The site on this target, an S1 motif domain-containing protein from Atribacterota, poses a mixed chemical problem. Aliphatic and aromatic side chains, which need shelter from water, lie among arginines and lysines, which need water or a polar partner. Its strands and loops also offer backbone groups that hydrogen-bond well only at the right distance and angle.

The target sequence, possibly one domain of the protein: MLKKKAVVKYQNGDIIKGWVEEFKPERESFSLFPLIEYSEEERIEIKFFSLKAVFFVKDFIGDKDYKKVRTFNVDLKITPSQRKLIINFLDGEHLYGTSHSYGRYKIGFFVYPVDSKDNSERIFVVHKAIASVRLMKIEI

The starting binder, a nanobody: QLQLVESGGGLVQAGGSMRLSCAASGSISDYVMGWHRQAPGKQRELVAAIFGDLGLYDDSVKGRFTISRDNTKNTVYLQMNSLKVEDTAVYYCARLSPNSWPAEYWGQGTQVTVSS

Folding the sequences together gives this model.
């Protein structure tokens, strides 16, 4: 089973980094293998209800000097099953991305960053941590 | 077969308010419900959607429109405030696919006409 690098952000601002083998948002929790271990056990259970988001990342240490794209490129092509979204989190963070669905999982949904050079490949956002969501028009 | 029936449309002056209702023949609690609109000569567009208690809105209506629902009545609402002439359209209630944004079920629509 392939392990995915993840950065888990809690609603309270806490962060845990590690590897995830199985990520099923229809369940109450998922297992994470921590990057830094403080116990005899290699894995911990992460409960969805306390999270802000789970970032599936290329690297655990991102490039702080990289300036993220905060626009939808006119050349960005999306399918009819996708929508361009701007997500405002309760903590003031903004996320620009696309989503295939909004209602597949009761607890949250997946967002794909608009910038292919973003350290995050996909982000699972938890509904409870979101202040608002803006729908952007589909440009033909 | 789910049926969706819109009501509450009509004629309103610019700056006014109107509330649309959509009665569903079955449970909506586990589904994304949406309001779309189609102005003459234009494509039908998603205006607002709701899942759980989280609503999302097109930029053109954010701050003026509020989507809500009452799961015990299987009803979705669209409160429209500060109406503009460009809000004139047929408004459709929809249930979206759980796996994608396209709608699976549509209502028949209700006309909203905003006069200057």
């Amino acid at each position: 089973m392939l392990k995915k690098k993840a950065v888990v952000k809690y609603q309270n601002g806490d962060i845990i980094k590690g590897w995830v083998e199985e990520f099923k948002p229809e369940r109450e929790s998922f297992s994470l293998f921590p990057l830094i271990e403080y116990s005899e056990e290699e894995r911990i259970e992460i409960k969805f209800f306390s999270l802000k988001a789970v970032f599936f990342v290329k690297d655990f240490i991102g490039d702080k000097d990289y300036k993220k794209v905060r626009t939808f490129n006119v050349d960005l092509k999306i399918t009819p099953s996708q929508r361009k979204l701007i997500i405002n989190f309760l903590d003031g963070e903004h996320l620009y991305g696309t989503s295939h669905s909004y209602g597949r999982y009761k607890i949250g949904f997946f967002v794909y960053p608009v910038d292919s050079k973003d350290n995050s490949e996909r982000i699972f956002v938890v509904h409870k941590a979101i202040a608002s969501v803006r729908l952007m028009k589909i440009e033909i | 077969q789910l049926q969706l029936v819109e009501s509450g449309g009509g004629l309103v002056q610019a700056g006014g308010s109107m509330r649309l209702s959509c009665a569903a023949s079955g449970s909506i609690s586990d589904y994304v419900m949406g309001w779309h609109r189609q102005a003459p000569g234009k494509q039908r567009e998603l205006v607002a959607a709701i899942f759980g208690d989280l609503g999302l809105y097109d930029d053109s209506v954010k701050g003026r429109f509020t989507i809500s629902r009452d799961n015990t009545k299987n009803t979705v609402y669209l409160q429209m405030n500060s109406l503009k002439v460009e809000d004139t359209a047929v408004y459709y209630c929809a249930r979206l696919s759980p796996n994608s944004w396209p709608a699976e079920y549509w209502g028949q629509g209700t006309q909203v006409t905003v006069s200057s």

Every structure and every effect on binding described here is predicted by computation, and none is measured. Residues are numbered sequentially along each chain, without an antibody numbering scheme. Each step makes one mutation in the template, the best design so far.

In the starting model, the binder's CDR2 lies against target Tyr102 and the strand bearing Val133 and Leu135. CDR3 meets the target's Ser99 to Arg104 stretch, while binder Asp30 and Asp59 form salt bridges with target Lys106 and Arg134, respectively.

Step 1, G55P in CDR2, is predicted to boost binding. Gly55 only grazes target Tyr102 and Val133, and the proline touches them just as lightly, along with Ser132. Next door, binder Leu54 gains packing against target Val133. Proline restricts a backbone that glycine leaves flexible, so the benefit may come from holding the loop in a useful shape. G55P enters the template.

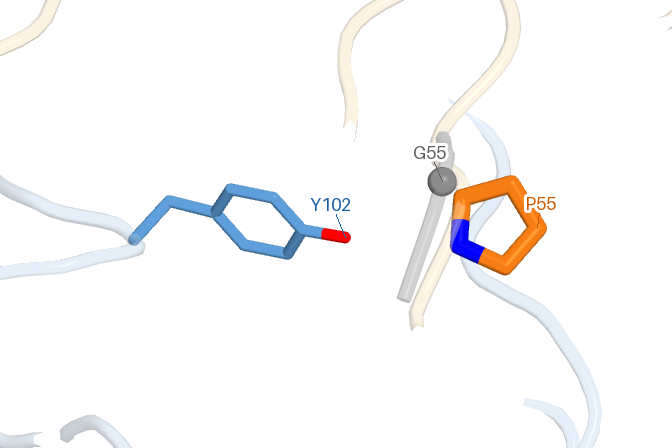
G55P near target Tyr102, with the old side chain in gray, the new one in orange and target residues in blue. Dashes in these pictures mark polar contacts in a single prediction; the text goes by what most predictions agree on, which may be fewer bonds.

Step 2 makes L56K in CDR2, and predicted affinity is far lower. Leu56 rests against target Tyr102, Val133 and Leu135, whereas the lysine variant cannot be placed reliably on the target. The likely cost is that of pushing a charged amine into a hydrophobic patch with nothing to replace its water. The template keeps leucine.

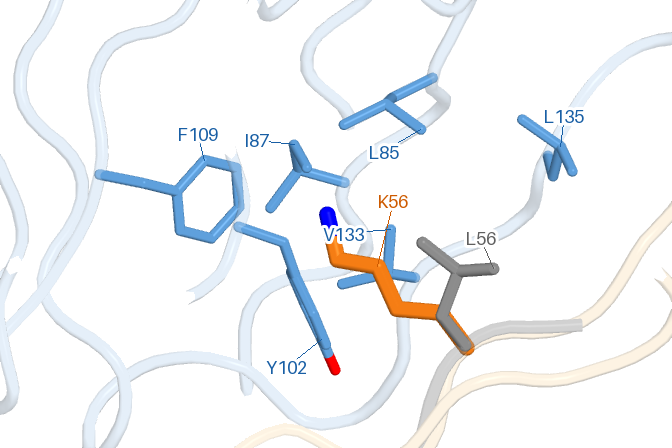
The L56K variant laid onto the template's pose, with target residues including Tyr102, Val133 and Leu135.

In step 3, the CDR2 mutation L54I is computed to be strongly unfavorable. Leu54 has a backbone hydrogen bond to target Tyr102 and packs against Tyr102, His127, Ile130 and Val133. Isoleucine retains only His127 and Ile130, and binder Leu56 also loses its contact with Tyr102. The two isomers are similarly hydrophobic, which suggests that isoleucine's particular shape fits this version of the loop poorly. It is not kept.

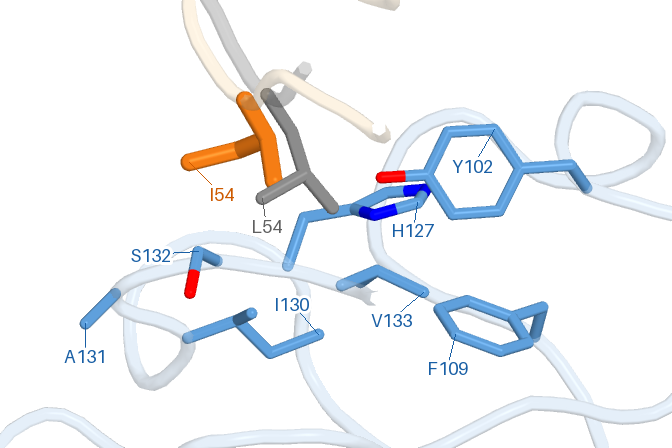
L54I among target residues including Tyr102, His127, Ile130 and Val133.

Step 4, N99D in CDR3, leaves predicted affinity about the same. Asn99 lies against target Arg104, and aspartate turns that contact into a salt bridge. Meanwhile, binder Trp101 loses the hydrogen bond it makes in the template to the backbone of target His100. The changes may cancel, or the ion pair may earn little more than it costs in lost hydration. Asn99 stays.

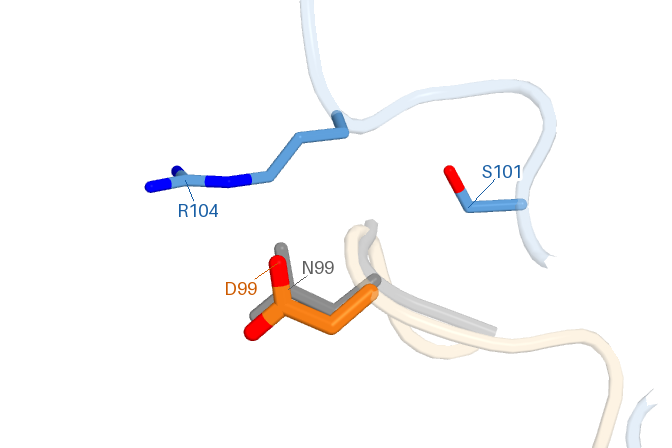
N99D with target Ser101 and Arg104.

Y57R, in CDR2, is step 5, and it is predicted to diminish binding sharply. Tyr57 pairs its backbone with that of target Val133 and Leu135, and with arginine no dependable complex emerges. Arginine could in principle make the same bonds, so these contacts do not explain the loss. The ring may support the local fold, or added positive charge may be unwelcome near target Arg134. The tyrosine remains.

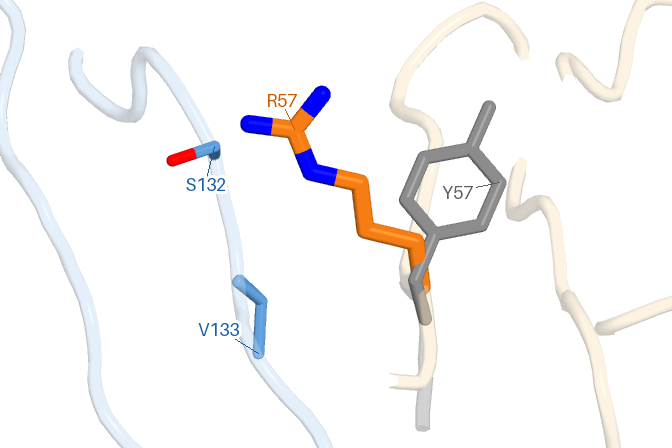
Y57R alongside target Ser132 and Val133.

Step 6 introduces F51S in CDR2 and is computed to be roughly neutral. Phe51 covers target Tyr102, Gly103, Lys106 and His127, of which serine reaches only Tyr102. Binder Leu54 loses its packing on Tyr102, and binder Trp101 loses its His100 hydrogen bond and Ser101 contact. In return, binder Val32 reaches target Gly103 and Trp101 bonds to the backbone of target Ser81. This rearrangement may compensate for the missing ring, a reminder that a well-connected residue can still be replaceable. The template retains Phe51.

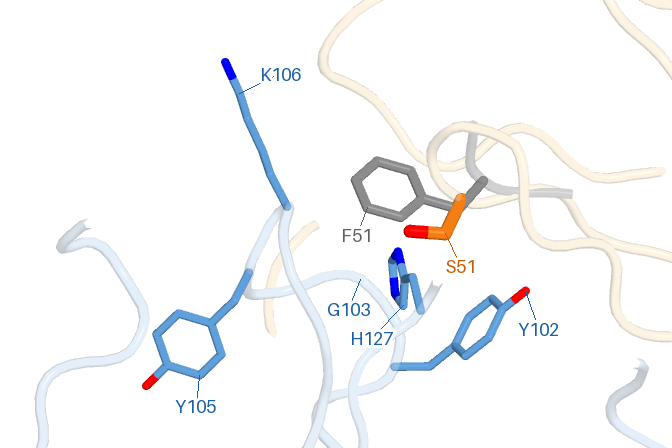
F51S with target Tyr102, Gly103, Tyr105, Lys106 and His127.

With P55V in CDR2, step 7, predicted affinity is much lower. Pro55 merely brushes target Tyr102, Ser132 and Val133, yet the valine variant has no well-defined binding mode. Such light contacts cannot readily account for this. Since both glycine and proline do better, the loop may need a backbone conformation that valine disfavors, or lack room for its branched side chain. Proline stays in place.

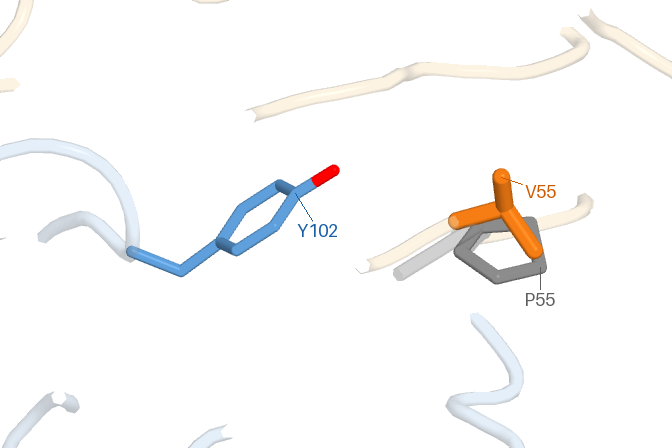
P55V near target Tyr102.

Step 8 moves to CDR1 with V32N, which is computed to be highly unfavorable. Val32 sits against target Tyr102, and the asparagine variant yields no trustworthy placement. An amide of similar size probably makes a poor substitute for a nonpolar surface beside this ring, because it needs hydrogen-bond partners once shielded from water. The mutation is dropped.

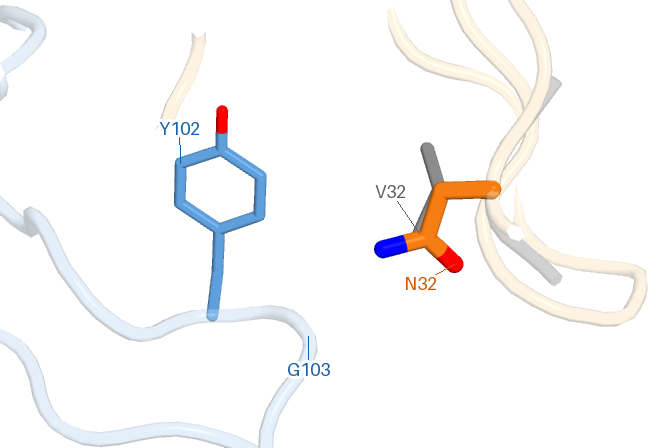
V32N with target Tyr102 and Gly103.

In step 9, P98S in CDR3 is predicted to diminish binding. Proline and serine both make a main-chain hydrogen bond to the backbone of target Arg104, so the contacts offer no explanation. One possibility is that serine loosens the loop, making the same bound shape more costly to adopt. Pro98 is retained.

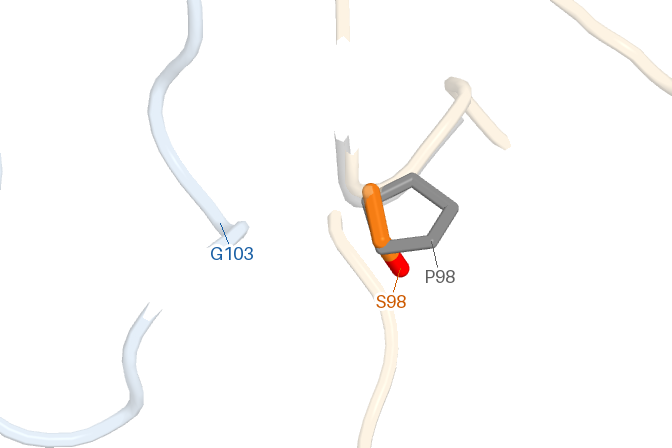
P98S beside target Gly103.

Step 10 is W101P, also in CDR3, and predicted affinity is far lower. Trp101 spreads across target Gln82, Arg83, Leu85 and the run from Ser99 to Tyr102, with hydrogen bonds to the backbone of Ser99 and His100. With proline, the binder finds no convincing position. Proline has neither the indole's broad face nor a hydrogen-bond donor, and it may also distort the loop. The template is unchanged.

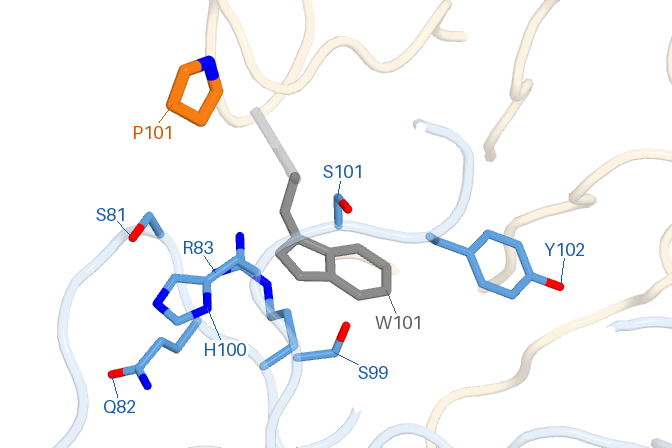
The W101P variant laid onto the template's pose, with target Ser81 to Arg83 and Ser99 to Tyr102.

Step 11, D53G in CDR2, is computed to be favorable. Neither aspartate nor glycine makes a lasting contact with the target, but nearby binder residues gain some: Phe51 adds a backbone hydrogen bond to target Tyr102, and Leu54 now packs against target Ser132. Glycine allows backbone angles that other residues resist, which may let the loop settle closer, although removing the charge could also contribute. The template now carries D53G/G55P.

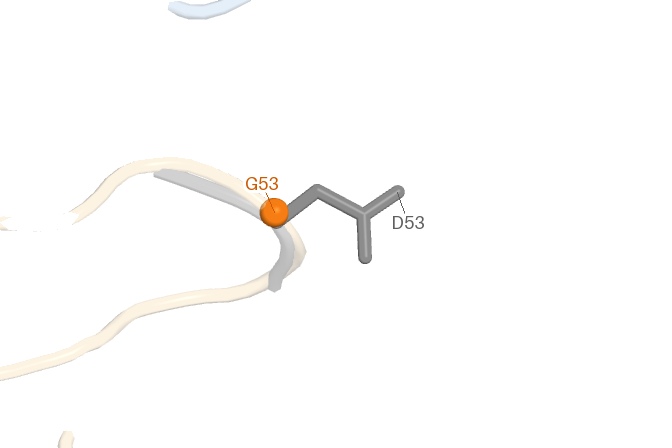
D53G, with no target residue close enough to be drawn.

For step 12, A49F in CDR2 is predicted to diminish binding greatly. Ala49 touches target Tyr102 and makes a backbone hydrogen bond to it, while the phenylalanine variant gives no reliable bound structure. A space that suits a methyl group probably cannot take an added phenyl ring without displacing the tyrosine or the surrounding binder residues. Alanine stays.

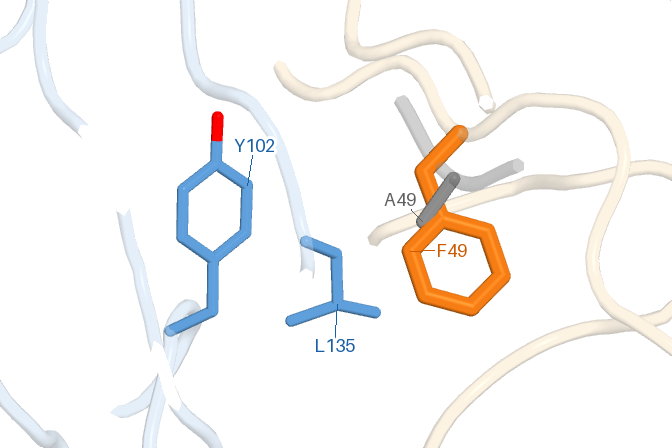
A49F with target Tyr102 and Leu135.

Step 13 makes L54V in CDR2, and predicted affinity is higher. Valine preserves leucine's backbone hydrogen bond to target Tyr102 and its packing against Tyr102, His127, Ile130 and Ser132. It gives up Val133, while binder Pro55 settles against target Ser132. The smaller side chain may let the loop sit more snugly. Valine and isoleucine both branch at the beta carbon, so branching alone cannot explain step 3. Isoleucine's extra carbon may matter, but it was tested before D53G, so the comparison is imperfect. L54V is carried forward.

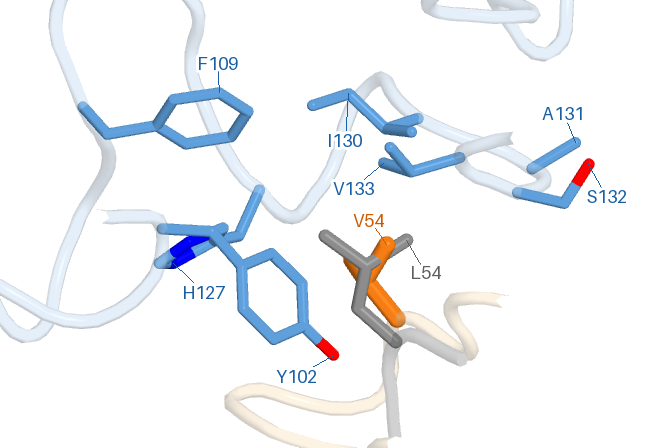
L54V among target residues including Tyr102, His127, Ile130, Ser132 and Val133.

The CDR3 mutation W101D, step 14, is computed to be severely unfavorable. In this template Trp101 contacts target Arg83, Leu85, His100, Ser101 and Tyr102 and still bonds to the backbone of Ser99 and His100. The aspartate variant cannot be positioned with any certainty, despite the chance of pairing with Arg83. Together with W101P, this points to the loss of the large aromatic side chain as the shared problem. Tryptophan is kept.

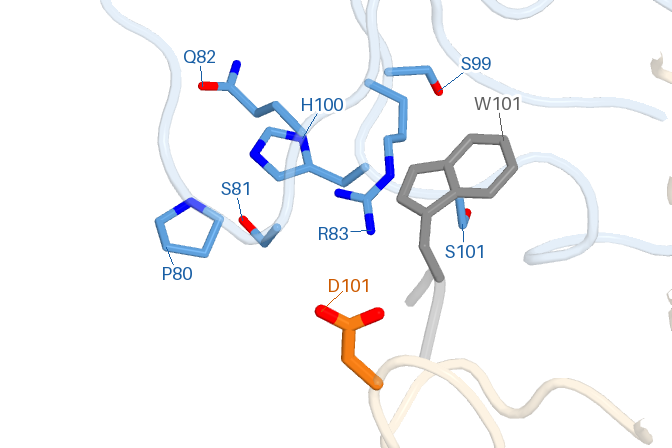
The W101D variant laid onto the template's pose, with target Pro80 to Arg83 and Ser99 to Ser101.

Step 15, G52S in CDR2, has essentially no effect on predicted binding. Gly52 only skims target His127, whereas serine packs against it and hydrogen-bonds to the backbone of target Lys106. Binder Val54, however, loses its contact with target Ser132, which may offset these gains. The template keeps glycine.

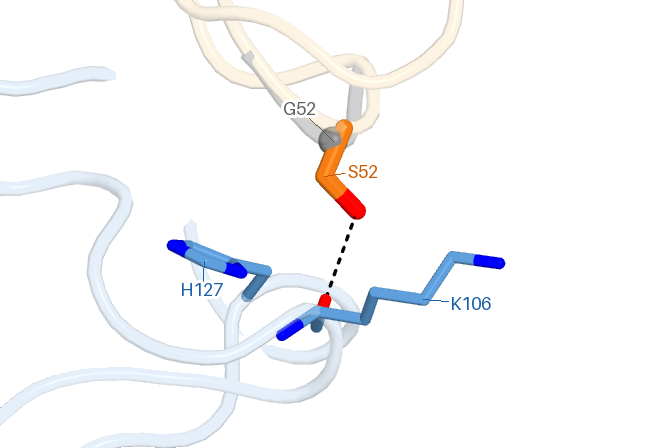
G52S with target Lys106 and His127.

Step 16 repeats V32N in CDR1 on the current template, and predicted affinity is again much lower. Val32 still leans on target Tyr102, and asparagine again leaves the complex poorly defined. The preference for a nonpolar residue here appears to survive the changes in CDR2, and valine remains.

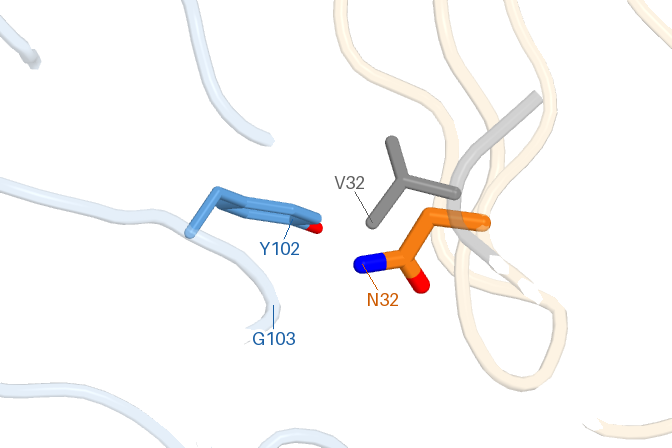
V32N in the current template, with target Tyr102 and Gly103.

The best design overall is D53G/L54V/G55P, with a confidently modelled interface and a predicted affinity far higher than that of the start.

Its sequence: QLQLVESGGGLVQAGGSMRLSCAASGSISDYVMGWHRQAPGKQRELVAAIFGGVPLYDDSVKGRFTISRDNTKNTVYLQMNSLKVEDTAVYYCARLSPNSWPAEYWGQGTQVTVSS

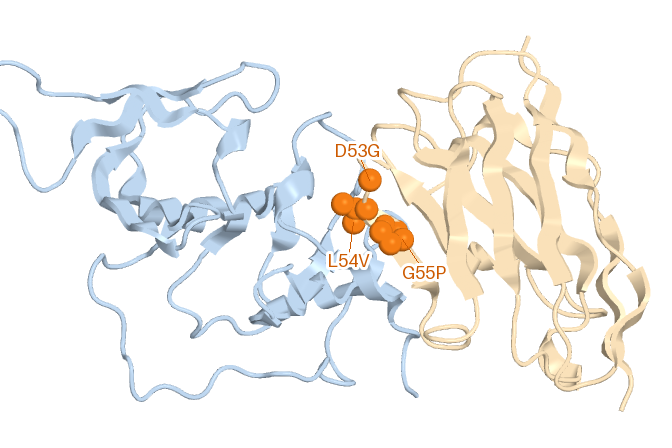
The whole final complex, with the target in pale blue, the binder in pale orange and the side chains that differ from the start as orange spheres.

The predictions favor a binder that surrounds target Tyr102 with closely fitted nonpolar side chains: valine at binder position 32, a small alanine at 49, valine at 54 and leucine at 56. They also favor backbone pairing along the target strand from Val133 to Leu135, supplied in the final model by binder Pro55, Tyr57 and Asp59. In CDR3, position 101 calls for tryptophan's broad ring and hydrogen bonding. Binder Asp30 and Asp59 keep their salt bridges to target Lys106 and Arg134, though no step tests their worth.

Loop shape appears to matter alongside direct contact, with glycine preferred at binder position 53 and proline at 55 and 98. Positions 51, 52 and 99 tolerate the mutations tried, but a new salt bridge or hydrogen bond there brings no predicted gain. The predictions argue against polar or charged replacements at 32 and 56, bulk at 49, isoleucine at 54, valine at 55, arginine at 57 and the loss of Trp101.